# Fitting a minibinder to a SleB domain protein

The surface this binder covers lies mostly near the target's N-terminus, where a leucine-bearing helix runs into a loop and then a second helix, with charged side chains scattered around. The target is a cell wall hydrolase SleB domain-containing protein from Paracoccus litorisediminis, and the binder is a helical protein of 76 residues.

Target sequence: MLIMRPLEIVLSLFLTSGVDPAQYTPADALCLTRVVYHEARGESLKGQKAVAHVVLNRAEDDRYPDDVCAVTKQPAQFAPQVRRKPGRVDEPEAFKRAAKAALGAMAGETDPTHGATHFYAPKGGTRPGWARKMRVAAVVGGHKFLKGRR

Starting binder: MSAEERERELREVLELLETAVVRAYDRVGADRAGGREEVRRAGERAFRRYSPRLSRENRERARRNLDRFLRAIASL

Folding the sequences together gives this model.
Amino acid sequence: MLIMRPLEIVLSLFLTSGVDPAQYTPADALCLTRVVYHEARGESLKGQKAVAHVVLNRAEDDRYPDDVCAVTKQPAQFAPQVRRKPGRVDEPEAFKRAAKAALGAMAGETDPTHGATHFYAPKGGTRPGWARKMRVAAVVGGHKFLKGRR
Amino acid sequence: MSAEERERELREVLELLETAVVRAYDRVGADRAGGREEVRRAGERAFRRYSPRLSRENRERARRNLDRFLRAIASL
């Protein structure tokens, strides 16, 4: 069994993507891919791009860090695995699909969430309290995507 | 050189820098104390090798990009 290193996987896809290497680095792509992988690896490509766009929308919003990796590592925002050191990838093909979705979003593919900064999965249990104060901007697969009233 | 040719040259250099950094990162492993320094040095060697072919403006852009990348990779 080959050991798949996540940064090398992301680099190989990054180099053949439409992503501007002056705008993003492979580390940005890895951080974004890990959010998509841990939050949405079972979703369609559109659903995975939607999650990727939430992170990118935050990075362009003054209320959040302007660095993709800093956004993904904010406490209590995403799956705990996202804050841990990258290790071996348990599902390499799912990871590659997440990377392609993340890179598509970074390359400027259409944002299906229309600028959402939040999401949750209704089937995952308790609705977050913050969702009452936001509006649903899109529903894609098993996720609701939300943005503020501004 | 045209603005378009300068931009293509910048992209090529950035890809070389990024490849050098990732190759070093994968070789030394994320959990070694000295590994982060080895990764940084690999990036600096690549910068010295490839950046002189860039314009002053693009060399500054490549410097900022590499510094950002090295900071991010150190925090992984």

All structures and binding outcomes here are computed, with nothing measured experimentally. Each variant puts one mutation into the working design, the best binder so far, and is compared with it.

## Around the target's L7 and A27

Which way does A72->K, in the binder's helix 3, move predicted binding? Sharply downward. Alanine only grazes the target's A27, while lysine lies against its D28 and forms salt bridges with D28 and D67. These contacts don't explain the loss, though burying charges can cost more than pairing them returns.

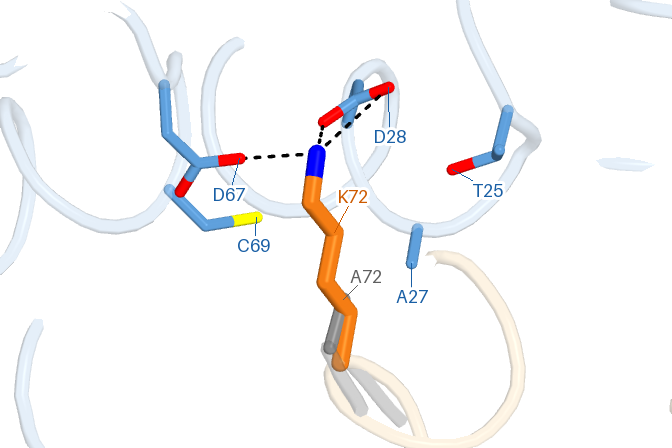
A72->K near the target's A27, D28 and D67, with the old side chain gray, the new one orange and target residues blue. Each close-up shows one of several predicted models, with close polar atoms joined by dashes; some don't hold up in repeat predictions, and the text doesn't count them.

Does V22->I, in helix 1, match, exceed or fall short of the working design? It is predicted to fall far short. Valine nestles against the target's L7, E8 and L11. Isoleucine keeps only L11, and hydrogen bonds to the target's Q23 and K73 disappear elsewhere, suggesting that the extra carbon disturbs a close fit.

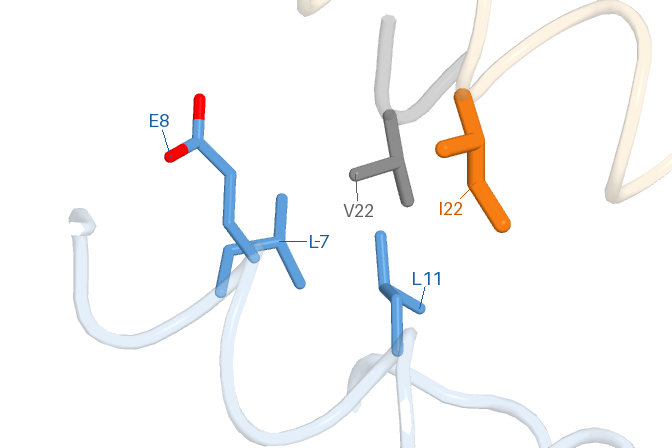
V22->I beside the target's L7, E8 and L11.

How does I73->L, in helix 3, look? Promising: predicted binding improves, and the working design adopts it. Isoleucine rests on the target's L7, whereas leucine only brushes L7 and A27. Lighter contact hardly explains a gain, but the binder's R36 also leaves the like-charged target K85, which may help.

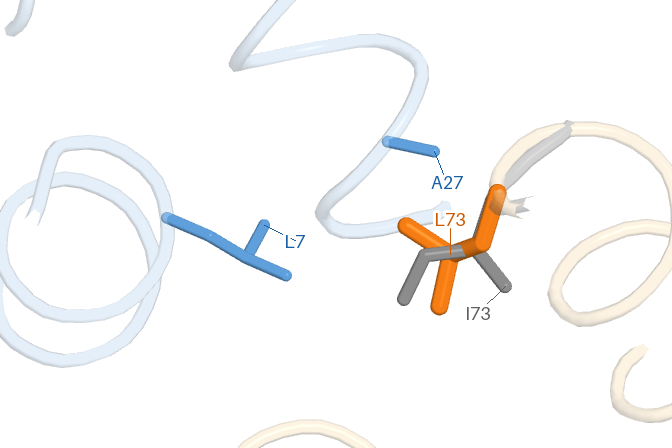
I73->L with the target's L7 and A27.

In which direction does D26->F, in helix 1, take modelled binding? Steeply down. Aspartate touches the target's R5 and sits near its like-charged E8; phenylalanine lies on E8 and L11. Neighbors gain contacts, but the binder's E15 loses the target's L15 and V22 loses L7, so the ring may unseat the helix.

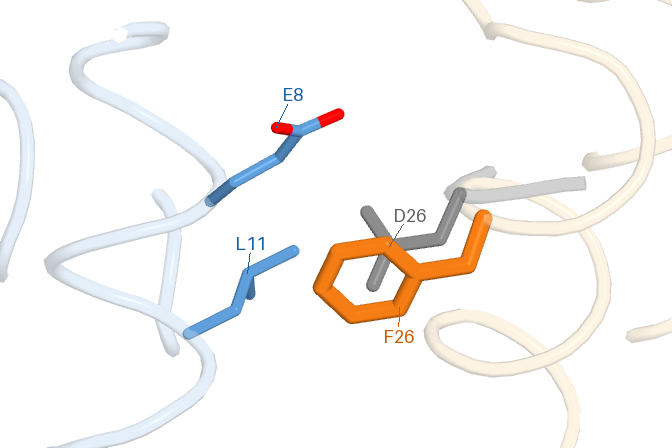
D26->F by the target's E8 and L11, with the old binder laid onto the new pose.

Can F69->Q, in helix 3, keep pace with the working design? In the prediction it falls short. Phenylalanine covers the target's T25, P26 and A27. Glutamine hydrogen-bonds to T25 and the A27 backbone but gives up P26. A broad nonpolar face probably suits this stretch better than polar bonds that water could also supply.

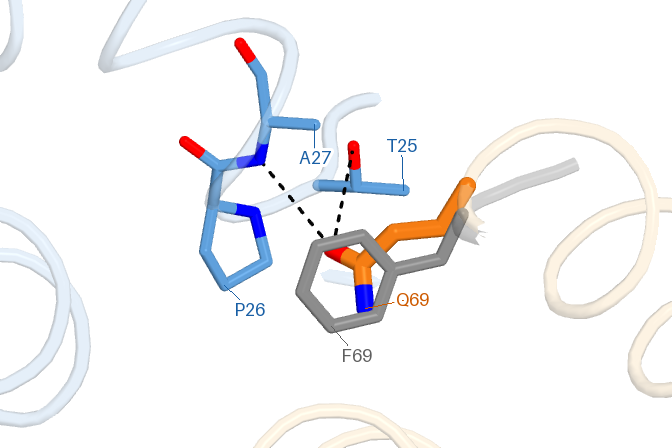
F69->Q against the target's T25, P26 and A27.

## The target's loop around P21

What is the outlook for N65->V, in helix 3? Unremarkable: predicted binding is about the same, so asparagine stays. Its hydrogen bond to the backbone of the target's P21 gives way to valine's nonpolar contact with A22, apparently an even trade.

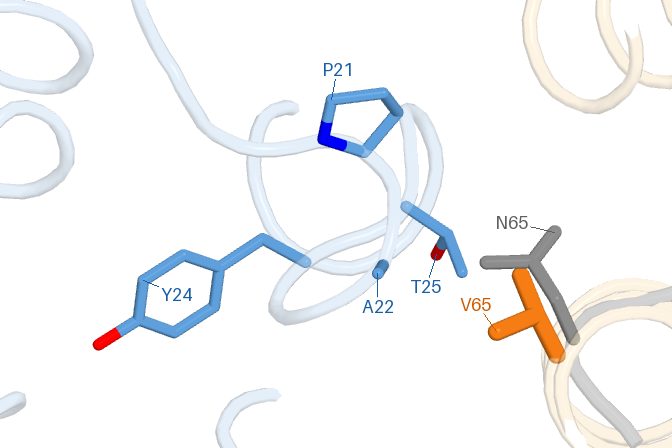
N65->V near the target's P21 and A22.

Where does L14->V, in helix 1, send computed binding? A long way down. Leucine spans the target's P21 and A22, while the shorter valine reaches only P21, probably leaving a gap against the loop.

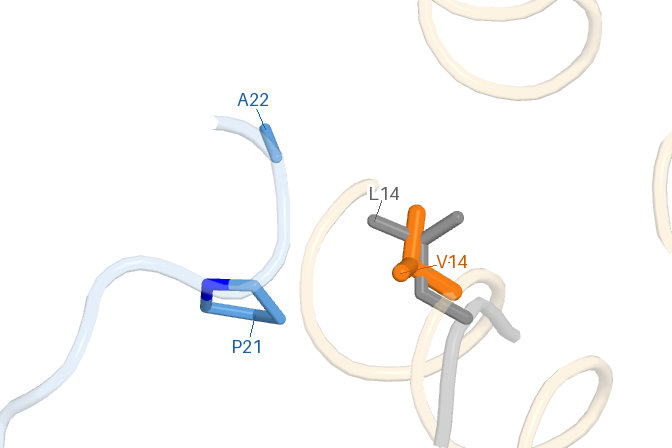
L14->V facing the target's P21 and A22.

Does L14->F equal, beat or trail the working design? It is predicted to trail. Phenylalanine also keeps the target's P21 and loses A22, and the binder's R68 loses its salt bridge to the target's D28. With smaller and larger side chains both faring worse, leucine's shape seems to matter.

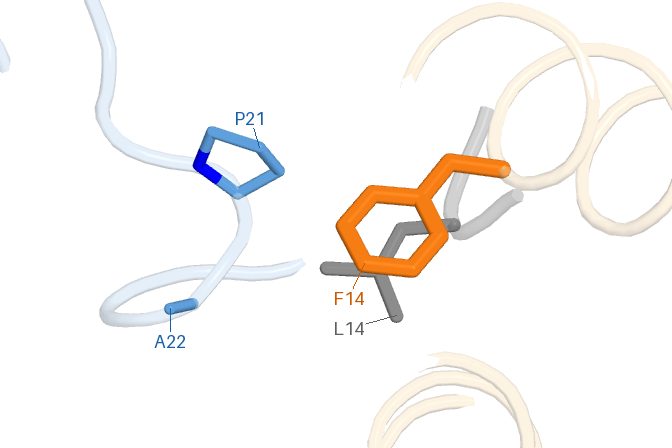
L14->F facing the target's P21 and A22.

How does N65->F look? Very poor: predicted binding deteriorates greatly. Where asparagine bonds to the backbone of the target's P21, phenylalanine yields no reliable placement of the binder, so its contacts are unknown. Since valine is tolerated, bulk is a likelier problem than the missing hydrogen bond.

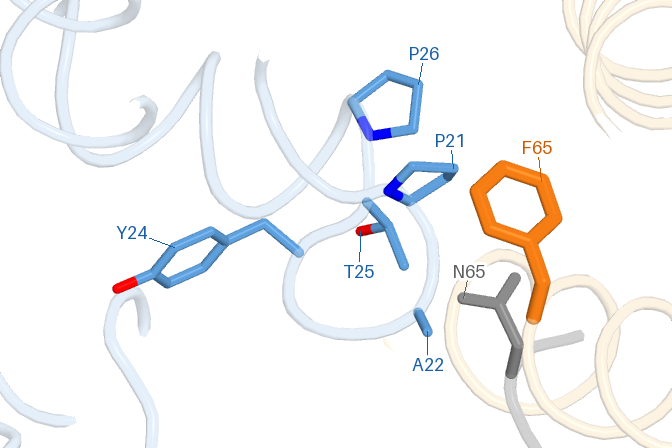
N65->F with the target's P21, A22 and T25.

Which way does E18->Y, in helix 1, shift predicted binding? Strongly upward, and it joins L73 in the working design. Glutamate touches only the target's P26. Tyrosine fits among F14, P21, T25 and P26 and hydrogen-bonds to the P21 backbone, as the binder's N65 lets go of it. The binder's E15, T19 and V22 gain contacts too. The ring appears to fill a largely nonpolar hollow while satisfying a backbone polar group.

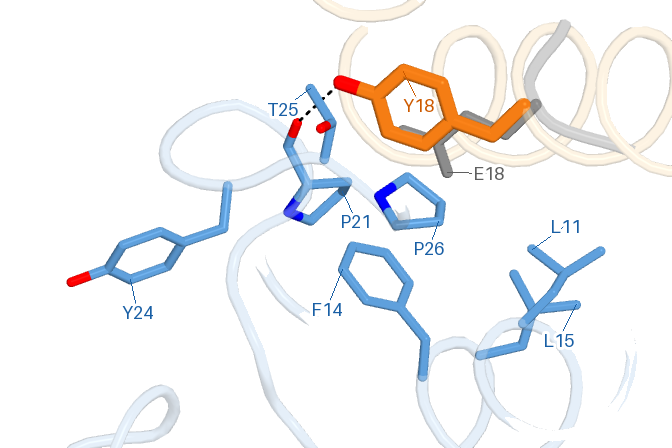
E18->Y among the target's F14, P21, T25 and P26.

## The flanks at the target's L15 and K85

Does E15->K, in helix 1, retain, surpass or lag behind the working design's binding? The prediction is that it roughly retains it, and glutamate stays. Both side chains lie on the target's L15 and P21, with lysine adding a hydrogen bond to the L15 backbone. Their carbon stems may matter more than their charge.

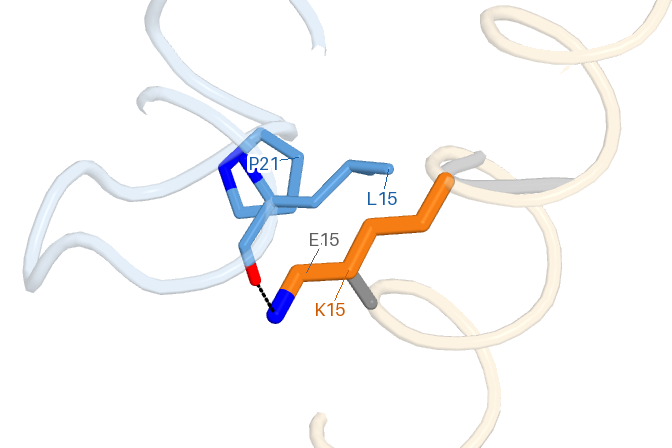
E15->K alongside the target's L15 and P21.

What are the prospects for D31->P, in the loop after helix 1? Neutral: modelled binding hardly changes, and the mutation is not kept. Aspartate forms a salt bridge with the target's K85, while proline has no lasting target contact, so this ion pair seems to contribute little.

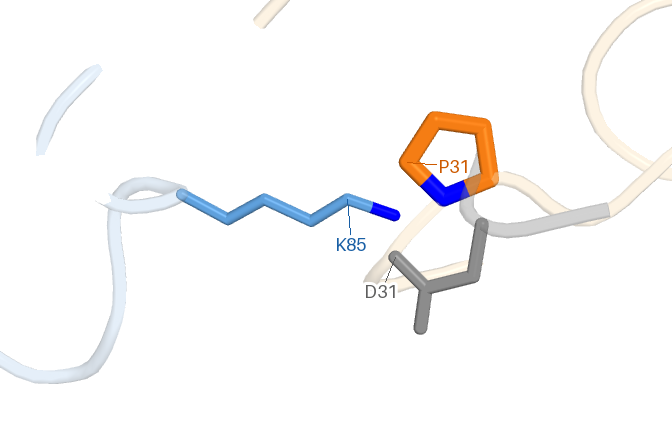
D31->P near the target's K85.

## From the target's F14 to P26

In which direction does Y18->R move predicted binding? Far downward. Tyrosine's contacts with the target's F14, P21, T25 and P26 give way to a complex too uncertain to interpret. A flexible, charged side chain plausibly suits this hollow poorly.

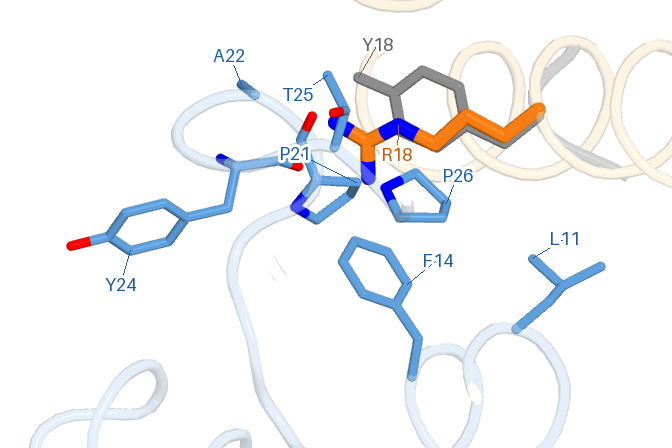
Y18->R near the target's F14, P21 and P26, with the variant laid onto the earlier design's pose.

Does Y18->L match, exceed or fall short of the working design? It is expected to fall far short. Of tyrosine's partners, leucine keeps only the target's P26, and the binder's N65 resumes bonding to the P21 backbone. Nonpolar character alone seems insufficient.

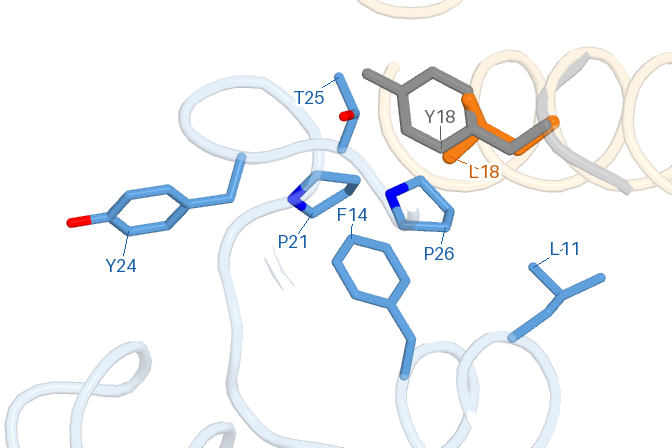
Y18->L among the target's F14, P21 and P26.

How does Y18->I look? Poor, with a large drop in predicted binding. Isoleucine likewise reaches only the target's P26, and the binder's E15, T19 and V22 each lose a contact. Tyrosine's reach, ring and hydroxyl may all contribute; these variants don't separate them.

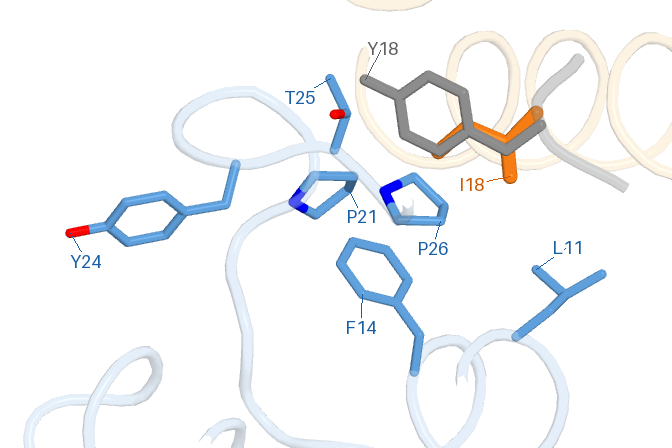
Y18->I among the target's F14, P21 and P26.

Which way does E7->D, in helix 1, push computed binding? Neither way appreciably, so glutamate stays. Glutamate sits near the like-charged target D20, while aspartate makes no persistent contact. The binder's R11 also loses its salt bridge to D20, so relief and loss may cancel, or both may be minor.

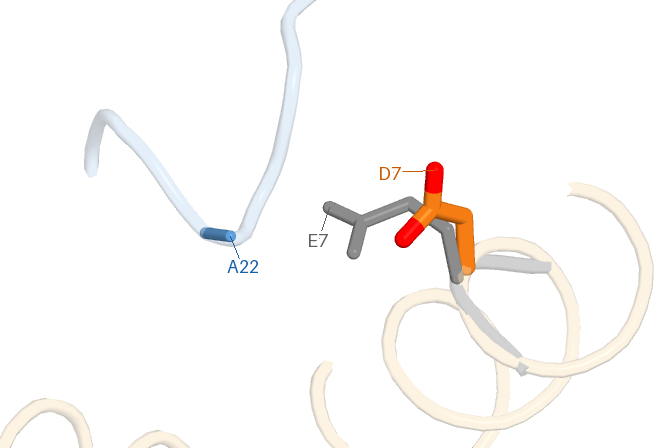
E7->D with the target's A22.

## The whole interface

The best design overall carries I73->L and E18->Y. It is predicted to bind far better than the starting binder, with a confidently modelled interface.

Final binder: MSAEERERELREVLELLYTAVVRAYDRVGADRAGGREEVRRAGERAFRRYSPRLSRENRERARRNLDRFLRALASL

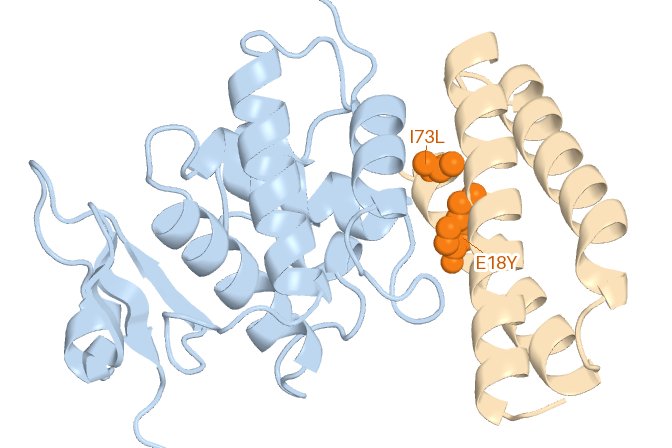
The final complex, with the target pale blue, the binder pale orange and the side chains that differ from the start as orange spheres.

The predictions favor close-fitting, mostly nonpolar coverage of this target. Above all, they favor tyrosine at binder position 18, reaching from the target's F14 to P26 and bonding to the P21 backbone. Around it they prefer leucine at 14 on the target's P21 and A22, valine at 22 against L7, E8 and L11, phenylalanine at 69 over T25 to A27, and leucine at 73 beside L7.

Binder positions 7, 15 and 31 tolerate the substitutions tried, and 65 accepts asparagine or valine. The predictions argue against phenylalanine at 26 or 65, lysine at 72, glutamine at 69, resizing 14 or 22, and aliphatic or charged side chains at 18. A new salt bridge or hydrogen bond alone is a poor guide here, where fit appears to count for more.